# Designing an antibody Fv against cell wall protein PhiA

The target, PhiA from Mycosphaerellaceae: MLLQTLLALTPLALASAIPQAPNTAIPTFGDRFGITATGPGITNIDLRAQAGRLYIGGPQTPHCENAARQDFATFVRYSDKTLYLFKYGPPPQQVWVDASGMGQGITGYANVDGNSTAPRNASWGAWEVDEGTGEVSFEGVGAKACPTGEEGRWSLWFSESEMPGWQSGCVDVGLRAYAAPARVACEYTTE

The starting Fv, numbered sequentially along each chain: VH: EVQLQQSGAELARPGASVKLSCKASGYTFTDYLIQWVKQRPGQGLEWIGAILPANDATRYIQNFKGKATLTADKSSSTAYMQLSSLASEDSAVYYCARGLSVDYDYIIAYWGQGTSVTVSS VL: DIVMTQSPASLSMAIGEKVTIRCITSTDVRDNLNWYQQKPGEPPKLLISEGDKLQPGVPSRFSSSGYGTDFVFTIENMLSEDVADYYCLQYYKEIPTFGGGTKLEIK

The predicted pose of the binder on its target:
């Protein structure tokens, strides 16, 4: 009973300080991975997680292991089609999409602890990563990037509409999942 | 108090155009969709389309594409619907409407009094 | 567009009786369904939103239940003031659509 615990499973500085190899592997269930977006005006930009929402580019202020600074969000997915931010300990931070006419594909995350900040119509368990391409979709719907008014930062939406959320300037983006086994756990901001 | 005041009744000939107005008060005009609904005499409600005054974005149900044109004037807090190439089936009462709140814009809750359009040859 | 089948098209009921109106949607709308009452010469009035949320000032004899594609609107103990046309509206997709309406009359 005593011997299973102290093999520290996450070498700290190595994950955050060492350049990663180019994205070559499509992650499987339980793997740590990043997601990049590419489309008109958006070239290979990592997703970020800030204040309960997912963004393409822009700032994030997570609390990471060993105070590591990361300009990307790290995810884990499971065979039940759920998607989480990579975080140790409770509560889990689960990714949702509100595909209803009210949410129109807006995408975020929430602590799963009974104090949910997720929209009433949020959907949770429809995430897919294509095994051949690494493309990320939700309920078979591809992603859009919508301007936030901040240069270099777009909000993430899953919608077939050209104007999700009644927004102008949204573009289609391809989302590519890539394995990132050296990344460290972070707790992402919910406010 | 949210109010939507619509323009007066219209009498038009076939083939003409009319422009209906909907003046909003009691809230921040640019923050909410203005939605338009048709009702022919003795018949049901048909959703036509909506406009977001903040950016002039519009959506229309297919049957009204090319028939209705929605615009908004932010300075007067007034939304407009132009109906073109009028025919007898365009004779109806037309309502403008607003959603319950910014988070529930498709829960249509506030209605204008309606504008009657009569197309006669 | 989501097709809405509202039934019956007309209904005659005695005062005190239970009124039941159904709305069937062509695809899943979850709870994104409203009910409206319209009296002659008046604009529609929102009675119920989000499938079952009664609006302020609406009497508790009005209710609705359902989820997905099948919704039931009920008036317990009909009153003469309930004579009106009733409409469902779905707003789950980008283009909302109305049901065909139900004309409610006193028997």
């Amino acid at each position: 009973m005593l011997l299973q615990t102290l093999l520290a499973l996450t070498p700290l500085a190595l994950a955050s300080a060492i350049p990663q190899a180019p994205n070559t592997a499509i992650p499987t269930f339980g793997d740590r991975f990043g997601i990049t977006a590419t489309g008109p005006g958006i070239t290979n930009i990592d997703l970020r997680a800030q204040a309960g929402r997912l963004y393409i580019g822009g700032p994030q202020t997570p609390h990471c292991e060993n105070a590591a600074r990361q300009d990307f969000a790290t995810f884990v997915r499971y065979s039940d089609k759920t998607l989480y931010l990579f975080k140790y300990g409770p509560p889990p931070q689960q990714v949702w999409v509100d595909a209803s006419g009210m949410g129109q594909g807006i995408t975020g995350y929430a602590n799963v602890d009974g104090n949910s900040t997720a929209p009433r119509n949020a959907s949770w368990g429809a995430w897919e990563v294509d095994e051949g391409t690494g493309e990320v979709s939700f309920e078979g719907v591809g992603a859009k990037a919508c301007p936030t008014g901040e240069e270099g930062r777009w909000s993430l939406w899953f919608s077939e509409s050209e104007m999700p959320g009644w927004q102008s300037g949204c573009v289609d983006v391809g989302l590519r999942a890539y394995a990132a086994p050296a990344r460290v756990a972070c707790e992402y901001t919910t406010e | 108090e949210v109010q939507l005041q619509q323009s007066g009744a219209e009498l038009a000939r076939p083939g003409a155009s009319v422009k209906l107005s909907c003046k909003a008060s009691g809230y921040t005009f640019t923050d909410y969709l203005i939605q338009w609904v048709k009702q022919r005499p003795g018949q049901g409600l048909e959703w036509i389309g909506a406009i977001l005054p903040a950016n002039d974005a519009t959506r229309y149900i297919q049957n009204f594409k090319g028939k209705a044109t929605l615009t908004a004037d932010k300075s007067s807090s007034t939304a407009y619907m132009q109906l073109s190439s009028l025919a007898s089936e365009d004779s109806a009462v037309y309502y403008c409407a607003r959603g319950l709140s910014v988070d529930y814009d498709y829960i249509i809750a506030y209605w204008g009094q309606g504008t009657s359009v009569t197309v006669s040859s | 567009d989501i097709v809405m089948t509202q039934s019956p098209a007309s209904l005659s009921m005695a005062i005190g009786e239970k009124v039941t109106i159904r709305c069937i949607t062509s695809t899943d709308v979850r709870d994104n369904l409203n009910w409206y009452q319209q009296k002659p010469g008046e604009p529609p009035k929102l009675l119920i939103s989000e499938g079952d949320k009664l609006q302020p000032g609406v009497p508790s004899r009005f209710s609705s239940s359902g989820y997905g594609t099948d919704f039931v609107f009920t008036i317990e103990n009909m009153l003469s003031e309930d004579v009106a046309d009733y409409y469902c509206l779905q707003y789950y997709k980008e283009i909302p659509t109305f049901g065909g309406g139900t004309k409610l009359e006193i028997k």

All structures and binding outcomes here were predicted by computation, and none was measured.

## CDR-H3 and the light-chain loops

In silico, heavy Y104->D with heavy D105->W raised affinity for the target. D105 had only grazed target M102, whereas the tryptophan hydrogen-bonded to the backbone of target G101 and packed against M102, G165 and W166. Position 104 largely gave up its own packing on M102. The indole, offering both a broad face and a hydrogen-bond donor, was the likelier contributor, though the mutations were not separated. This design became the parent.

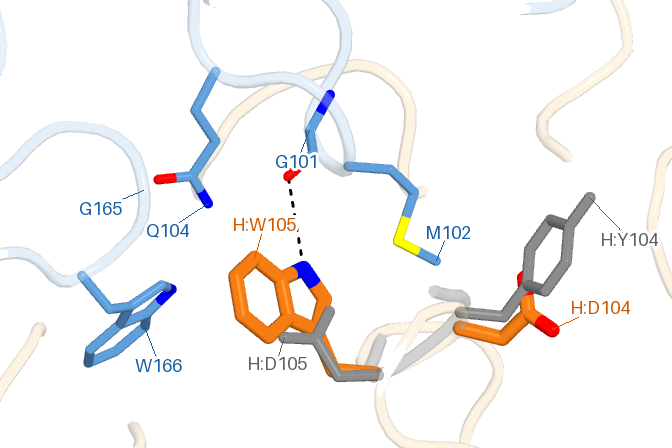
Heavy Y104->D and D105->W near target G101, M102 and W166, with old side chains gray, new ones orange and target residues blue. Each close-up shows one of several predicted models, with close polar atoms joined by dashes; only those that persist from model to model count as bonds in the text.

The predicted binding call for heavy D104->L with light Y92->K was essentially no change. Leucine restored packing on target M102, while lysine lost the tyrosine's packing on target S100. The main-chain hydrogen bond from light 92 to target G101 survived, and light Y91 added another. Gains and losses may have cancelled, and the parent stayed.

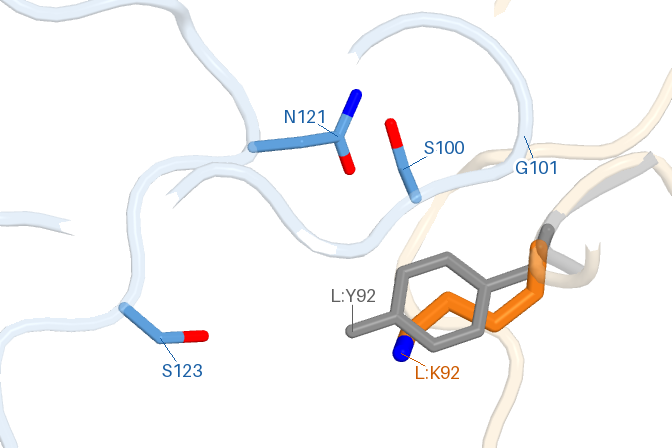
Light Y92->K beside target S100 and G101.

Introducing heavy D104->N with light R30->S gave a decline in predicted binding. Asparagine packed on target M102, but the long arginine had hydrogen-bonded to target S123 and the backbone of N121 and A122. Serine reached only N121. That shorter reach probably mattered, even though light D31 picked up a bond to N121. Both mutations were dropped.

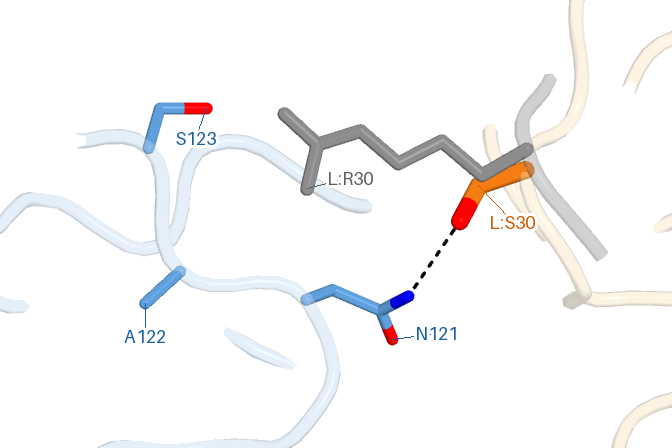
Light R30->S beside target N121, A122 and S123.

## Around target W166

Heavy L33->F with heavy N55->W sharply lowered modelled affinity. In the parent, L33 packed on target W166 and N55 hydrogen-bonded to its backbone. The new design could not be placed reliably on the target, so its contacts were unknown. Bulky rings may have crowded W166, and the pair was discarded.

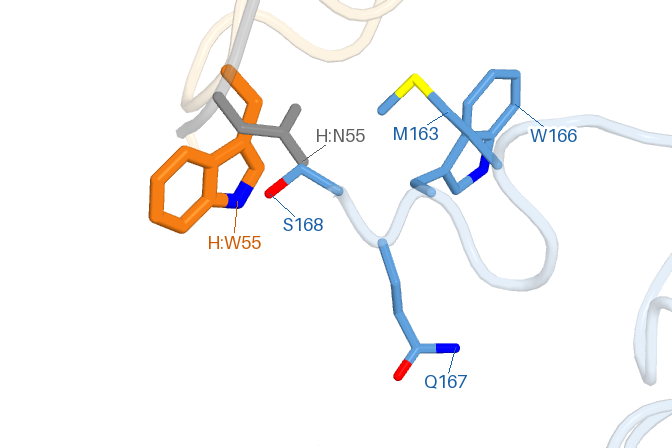
Heavy N55->W near target M163, W166, Q167 and S168.

Heavy A57->V with light D52->S raised affinity in silico. Valine lay against target M163 and W166, as alanine had, and light 52 made no stable contact in either form. A little more hydrophobic bulk may have fitted better, but the contacts alone did not explain the gain. Both mutations passed into the new parent.

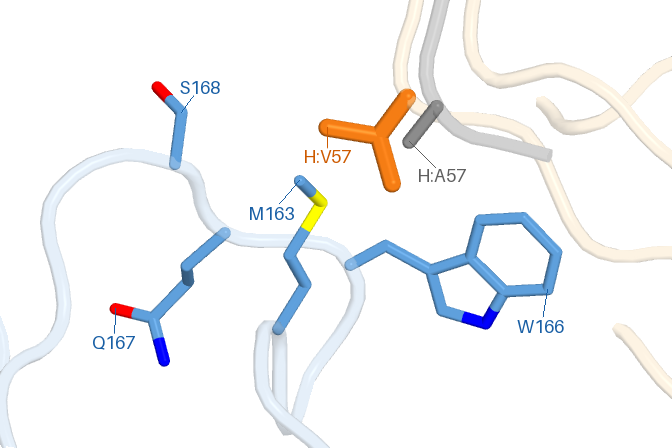
Heavy A57->V beside target M163 and W166.

The computed call for heavy L52->V with heavy Y106->L was a loss. Valine still packed on target W166, and leucine still met target G101 and M102, but heavy W105 lost its contact with target G165. The smaller side chains may have supported the interface less snugly. The parent was retained.

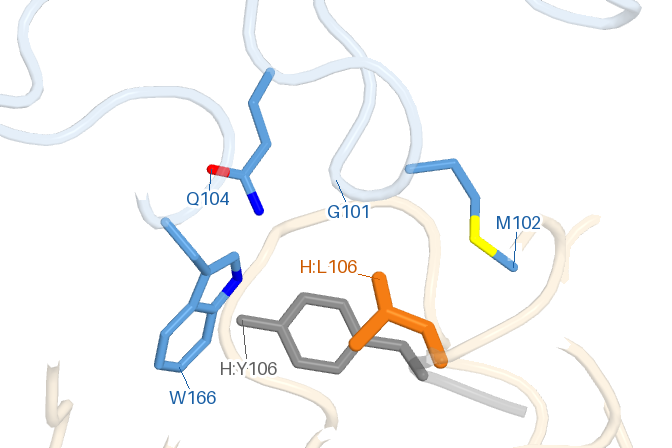
Heavy Y106->L near target G101, M102, Q104 and W166.

## CDR-L1 and CDR-L3

Introducing light D31->N with light N32->T produced a steep decline in predicted binding. D31 had formed a salt bridge with target R120, and N32 a hydrogen bond with target N121. Both replacements merely brushed N121. Neutralizing the carboxylate and shortening its neighbor's reach plausibly loosened this polar patch, and a new main-chain bond from light Y91 to target G101 did not compensate. Neither mutation was kept.

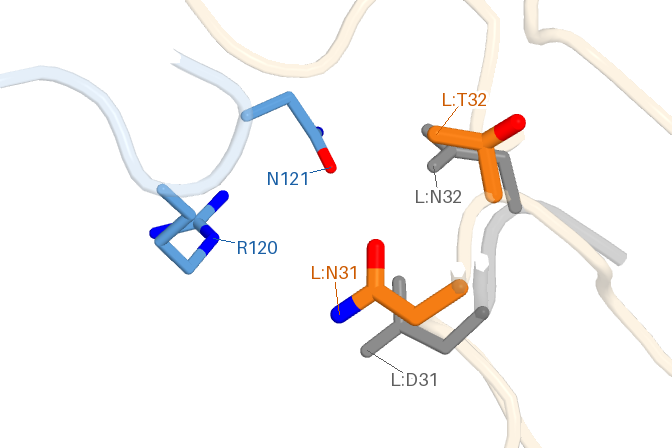
Light D31->N and N32->T beside target R120 and N121.

Light Y92->N with light E94->N left modelled affinity about where it was. Position 92 again lost packing on target S100 but kept its main-chain bond to G101, and position 94 stayed peripheral. Light R30 traded its hydrogen bonds for packing on target N121, while light D31 bonded to N121 and heavy Y106 gained packing on target W166. As with lysine, the tyrosine ring at 92 looked dispensable. The parent was unchanged.

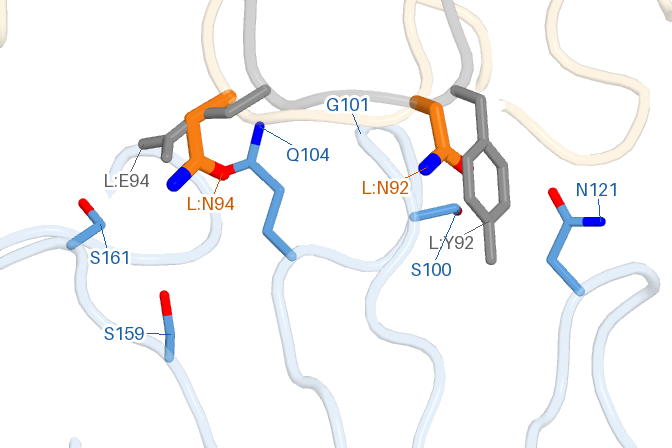
Light Y92->N and E94->N near target S100, G101, Q104 and S161.

## Along CDR-H3

In silico, heavy V102->P with heavy I108->L increased affinity. Neither position touched the target consistently, before or after. Elsewhere, heavy V57 gained packing on target S168 and heavy W105 lost it on target G165. Proline restricts the backbone and might have steadied the loop, but the contacts offered no clear explanation. This design took over as parent.

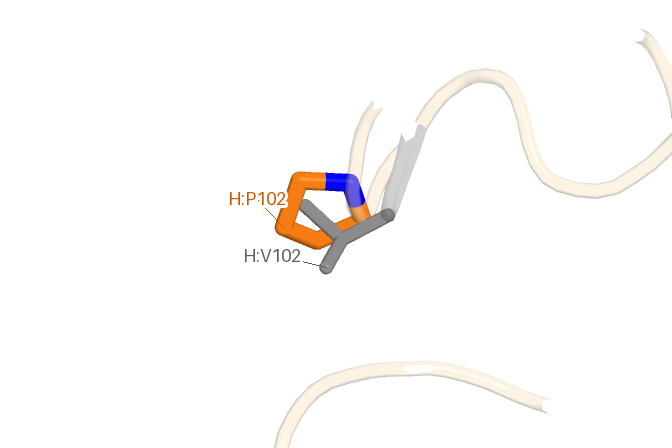
Heavy V102->P, with no target residue close enough to be drawn.

The predicted call for heavy D104->G with heavy Y106->F was weaker binding. In this parent D104 packed on target M102, which glycine scarcely reached. Phenylalanine kept the contact with target G101 but exchanged M102 for W166. Heavy W105 regained target G165, and heavy V57 lost S168. Thinner coverage of M102 or a more flexible loop could have been responsible, and the pair was set aside.

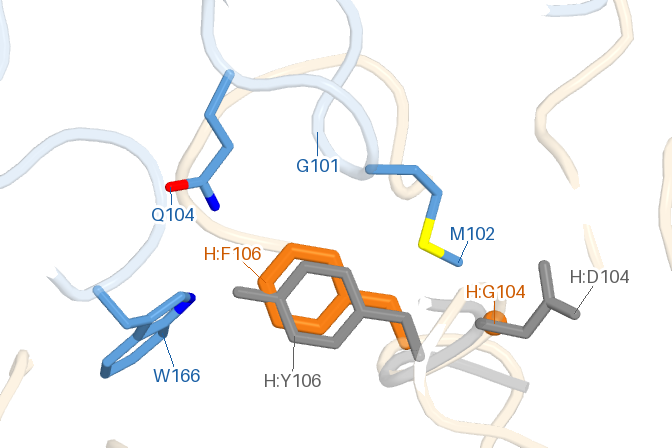
Heavy D104->G and Y106->F near target G101, M102 and W166.

## Around target M102 and Q104

Introducing heavy R59->V with light Y91->I brought a large drop in computed binding. The arginine had hydrogen-bonded to target Q104 and the backbone of M163 while lying against W166. Valine, with no side-chain donor, kept only the packing. Isoleucine barely reached target M102, where Y91 had packed, and heavy I107 lost M102 too. New light-chain contacts with target R120 and N121 evidently fell short of replacing these, so the parent stayed.

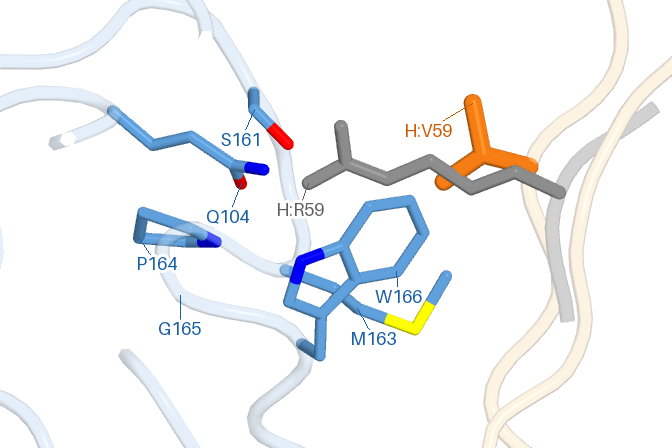
Heavy R59->V near target Q104, M163 and W166.

Heavy W105->D with heavy Y106->F lowered predicted affinity. The tryptophan had bonded to the backbone of target G101 and packed on M102, Q104 and W166, whereas aspartate only skimmed M102 and W166. Phenylalanine retained G101 but lost M102. This fitted the earlier gain with tryptophan, although Y106->F had already appeared in a weaker design and could share the blame. Neither mutation went forward.

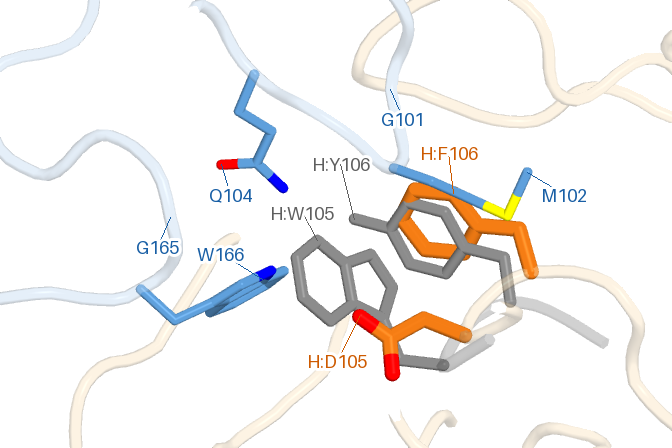
Heavy W105->D and Y106->F near target G101, M102, Q104 and W166.

In silico, heavy R59->Q with light R30->G cut affinity severely. Glutamine, like valine, packed on target W166 without bonding to Q104 or M163, suggesting that the site needed arginine's length and guanidinium group rather than polarity alone. Glycine lost the bonds to target N121 and S123, and heavy W105 lost its bond to target G101. With both arginines removed together, the cost could not be apportioned. The parent was kept.

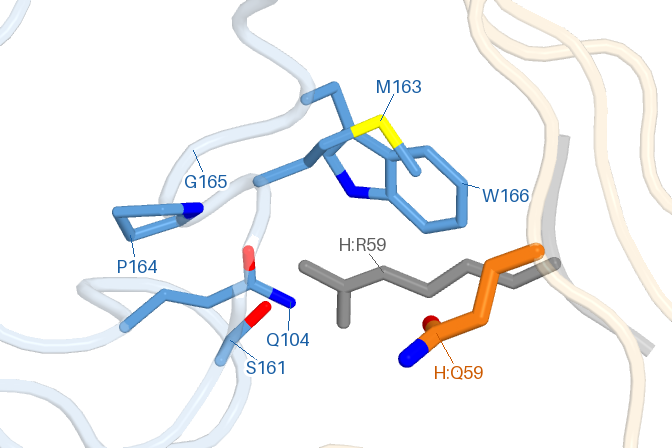
Heavy R59->Q near target Q104, M163 and W166.

## The W166 and R120 sides

The modelled binding call for heavy V57->W with light E50->W was a loss. W57 retained target M163 and W166 but not S168, while light W50 added target M102 to the glutamate's packing on R120. Meanwhile heavy R59 lost its hydrogen bonds to target Q104 and M163, and heavy W105 its bond to G101. The big rings may have disturbed these neighbors, and both were dropped.

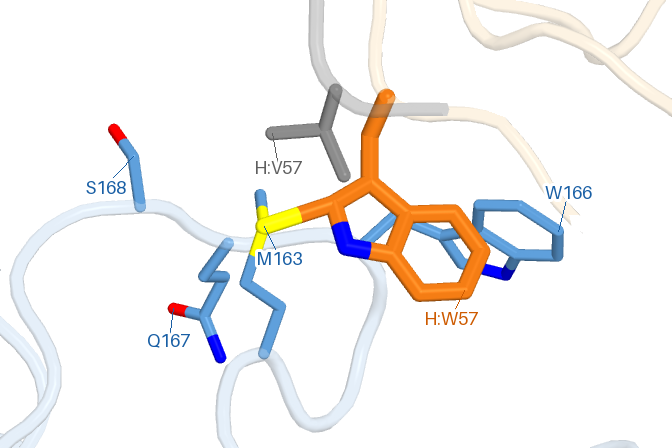
Heavy V57->W near target M163, W166 and S168.

Introducing heavy A50->S with light E50->M reduced predicted binding. Serine still packed on target W166 and methionine on target R120, but heavy V57 lost target S168 and heavy I107 lost M102, despite new hydrogen bonds from CDR-L1. Both replacements of light E50 had removed a negative charge near R120, a possible common cause, though a hydroxyl against W166 might also have hurt here. The parent stayed.

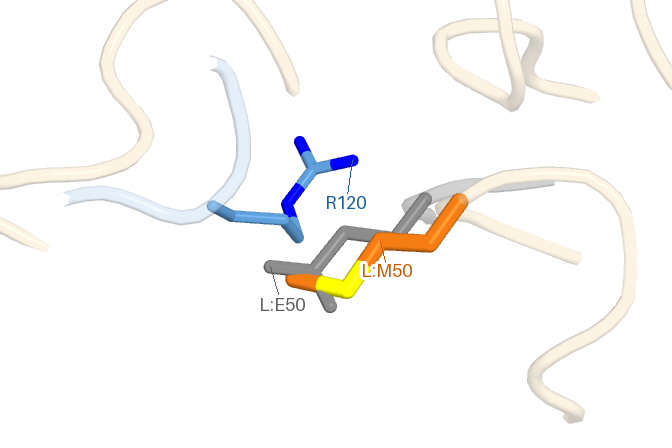
Light E50->M beside target R120.

Heavy L33->W with heavy I107->L greatly lowered computed affinity. L33 had packed on target W166 and I107 on target M102, but this design yielded no trustworthy binding geometry. Both designs with an aromatic at heavy 33 had ended this way, hinting at limited room beside W166, although each carried a second mutation. The pair was discarded.

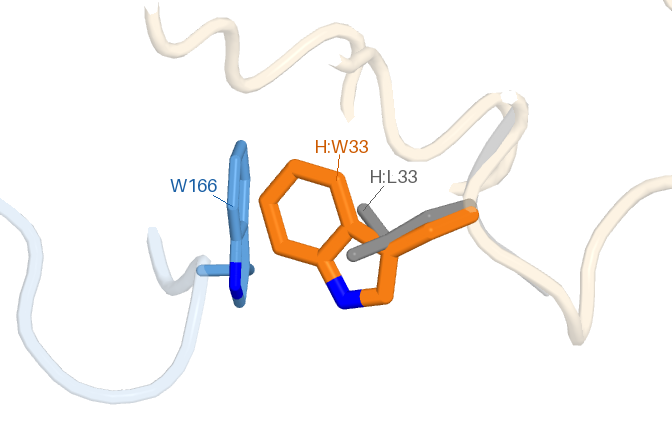
Heavy L33->W near target W166, with the variant laid onto the parent's pose.

## What the target asks of a binder

The best design carried heavy A57->V, V102->P, Y104->D, D105->W and I108->L, plus light D52->S. It was predicted to bind far better than the start, with a confidently modelled interface.

Its sequence: VH: EVQLQQSGAELARPGASVKLSCKASGYTFTDYLIQWVKQRPGQGLEWIGAILPANDVTRYIQNFKGKATLTADKSSSTAYMQLSSLASEDSAVYYCARGLSPDDWYILAYWGQGTSVTVSS VL: DIVMTQSPASLSMAIGEKVTIRCITSTDVRDNLNWYQQKPGEPPKLLISEGSKLQPGVPSRFSSSGYGTDFVFTIENMLSEDVADYYCLQYYKEIPTFGGGTKLEIK

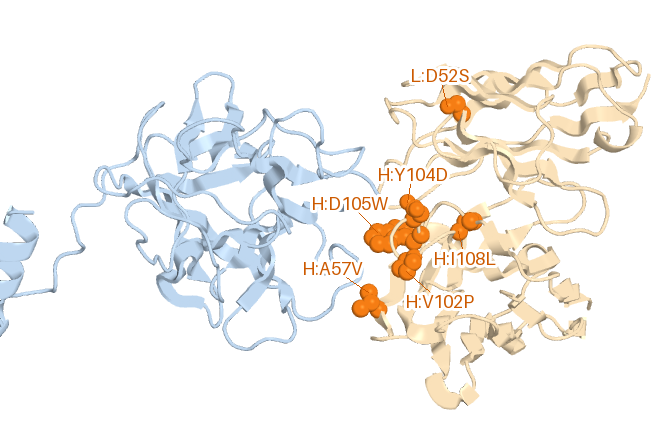
The final complex, with the target pale blue, the binder pale orange and side chains that differ from the start as orange spheres.

Because mutations came in pairs, preferences at single positions remained inferences. Around target W166, the predictions favored modest hydrophobic side chains at heavy L33, A50, L52 and V57, with heavy N55 bonding to the backbone and heavy R59 reaching target Q104 and M163. At target G101 and M102 they favored aromatics, namely heavy W105 and Y106 and light Y91, with heavy D104 and I107 alongside. Heavy P102 and L108 were favored as a pair without touching the target.

From target R120 to S123, the predictions favored polar partners: acidic light D31 and E50, and hydrogen bonds from light R30 and N32. Light 92, which bonded through its main chain, appeared tolerant, as did light 94. The predictions argued against large rings at heavy 33, 55 and 57, shortening either arginine, giving up the aromatics near M102, and removing the acids beside R120.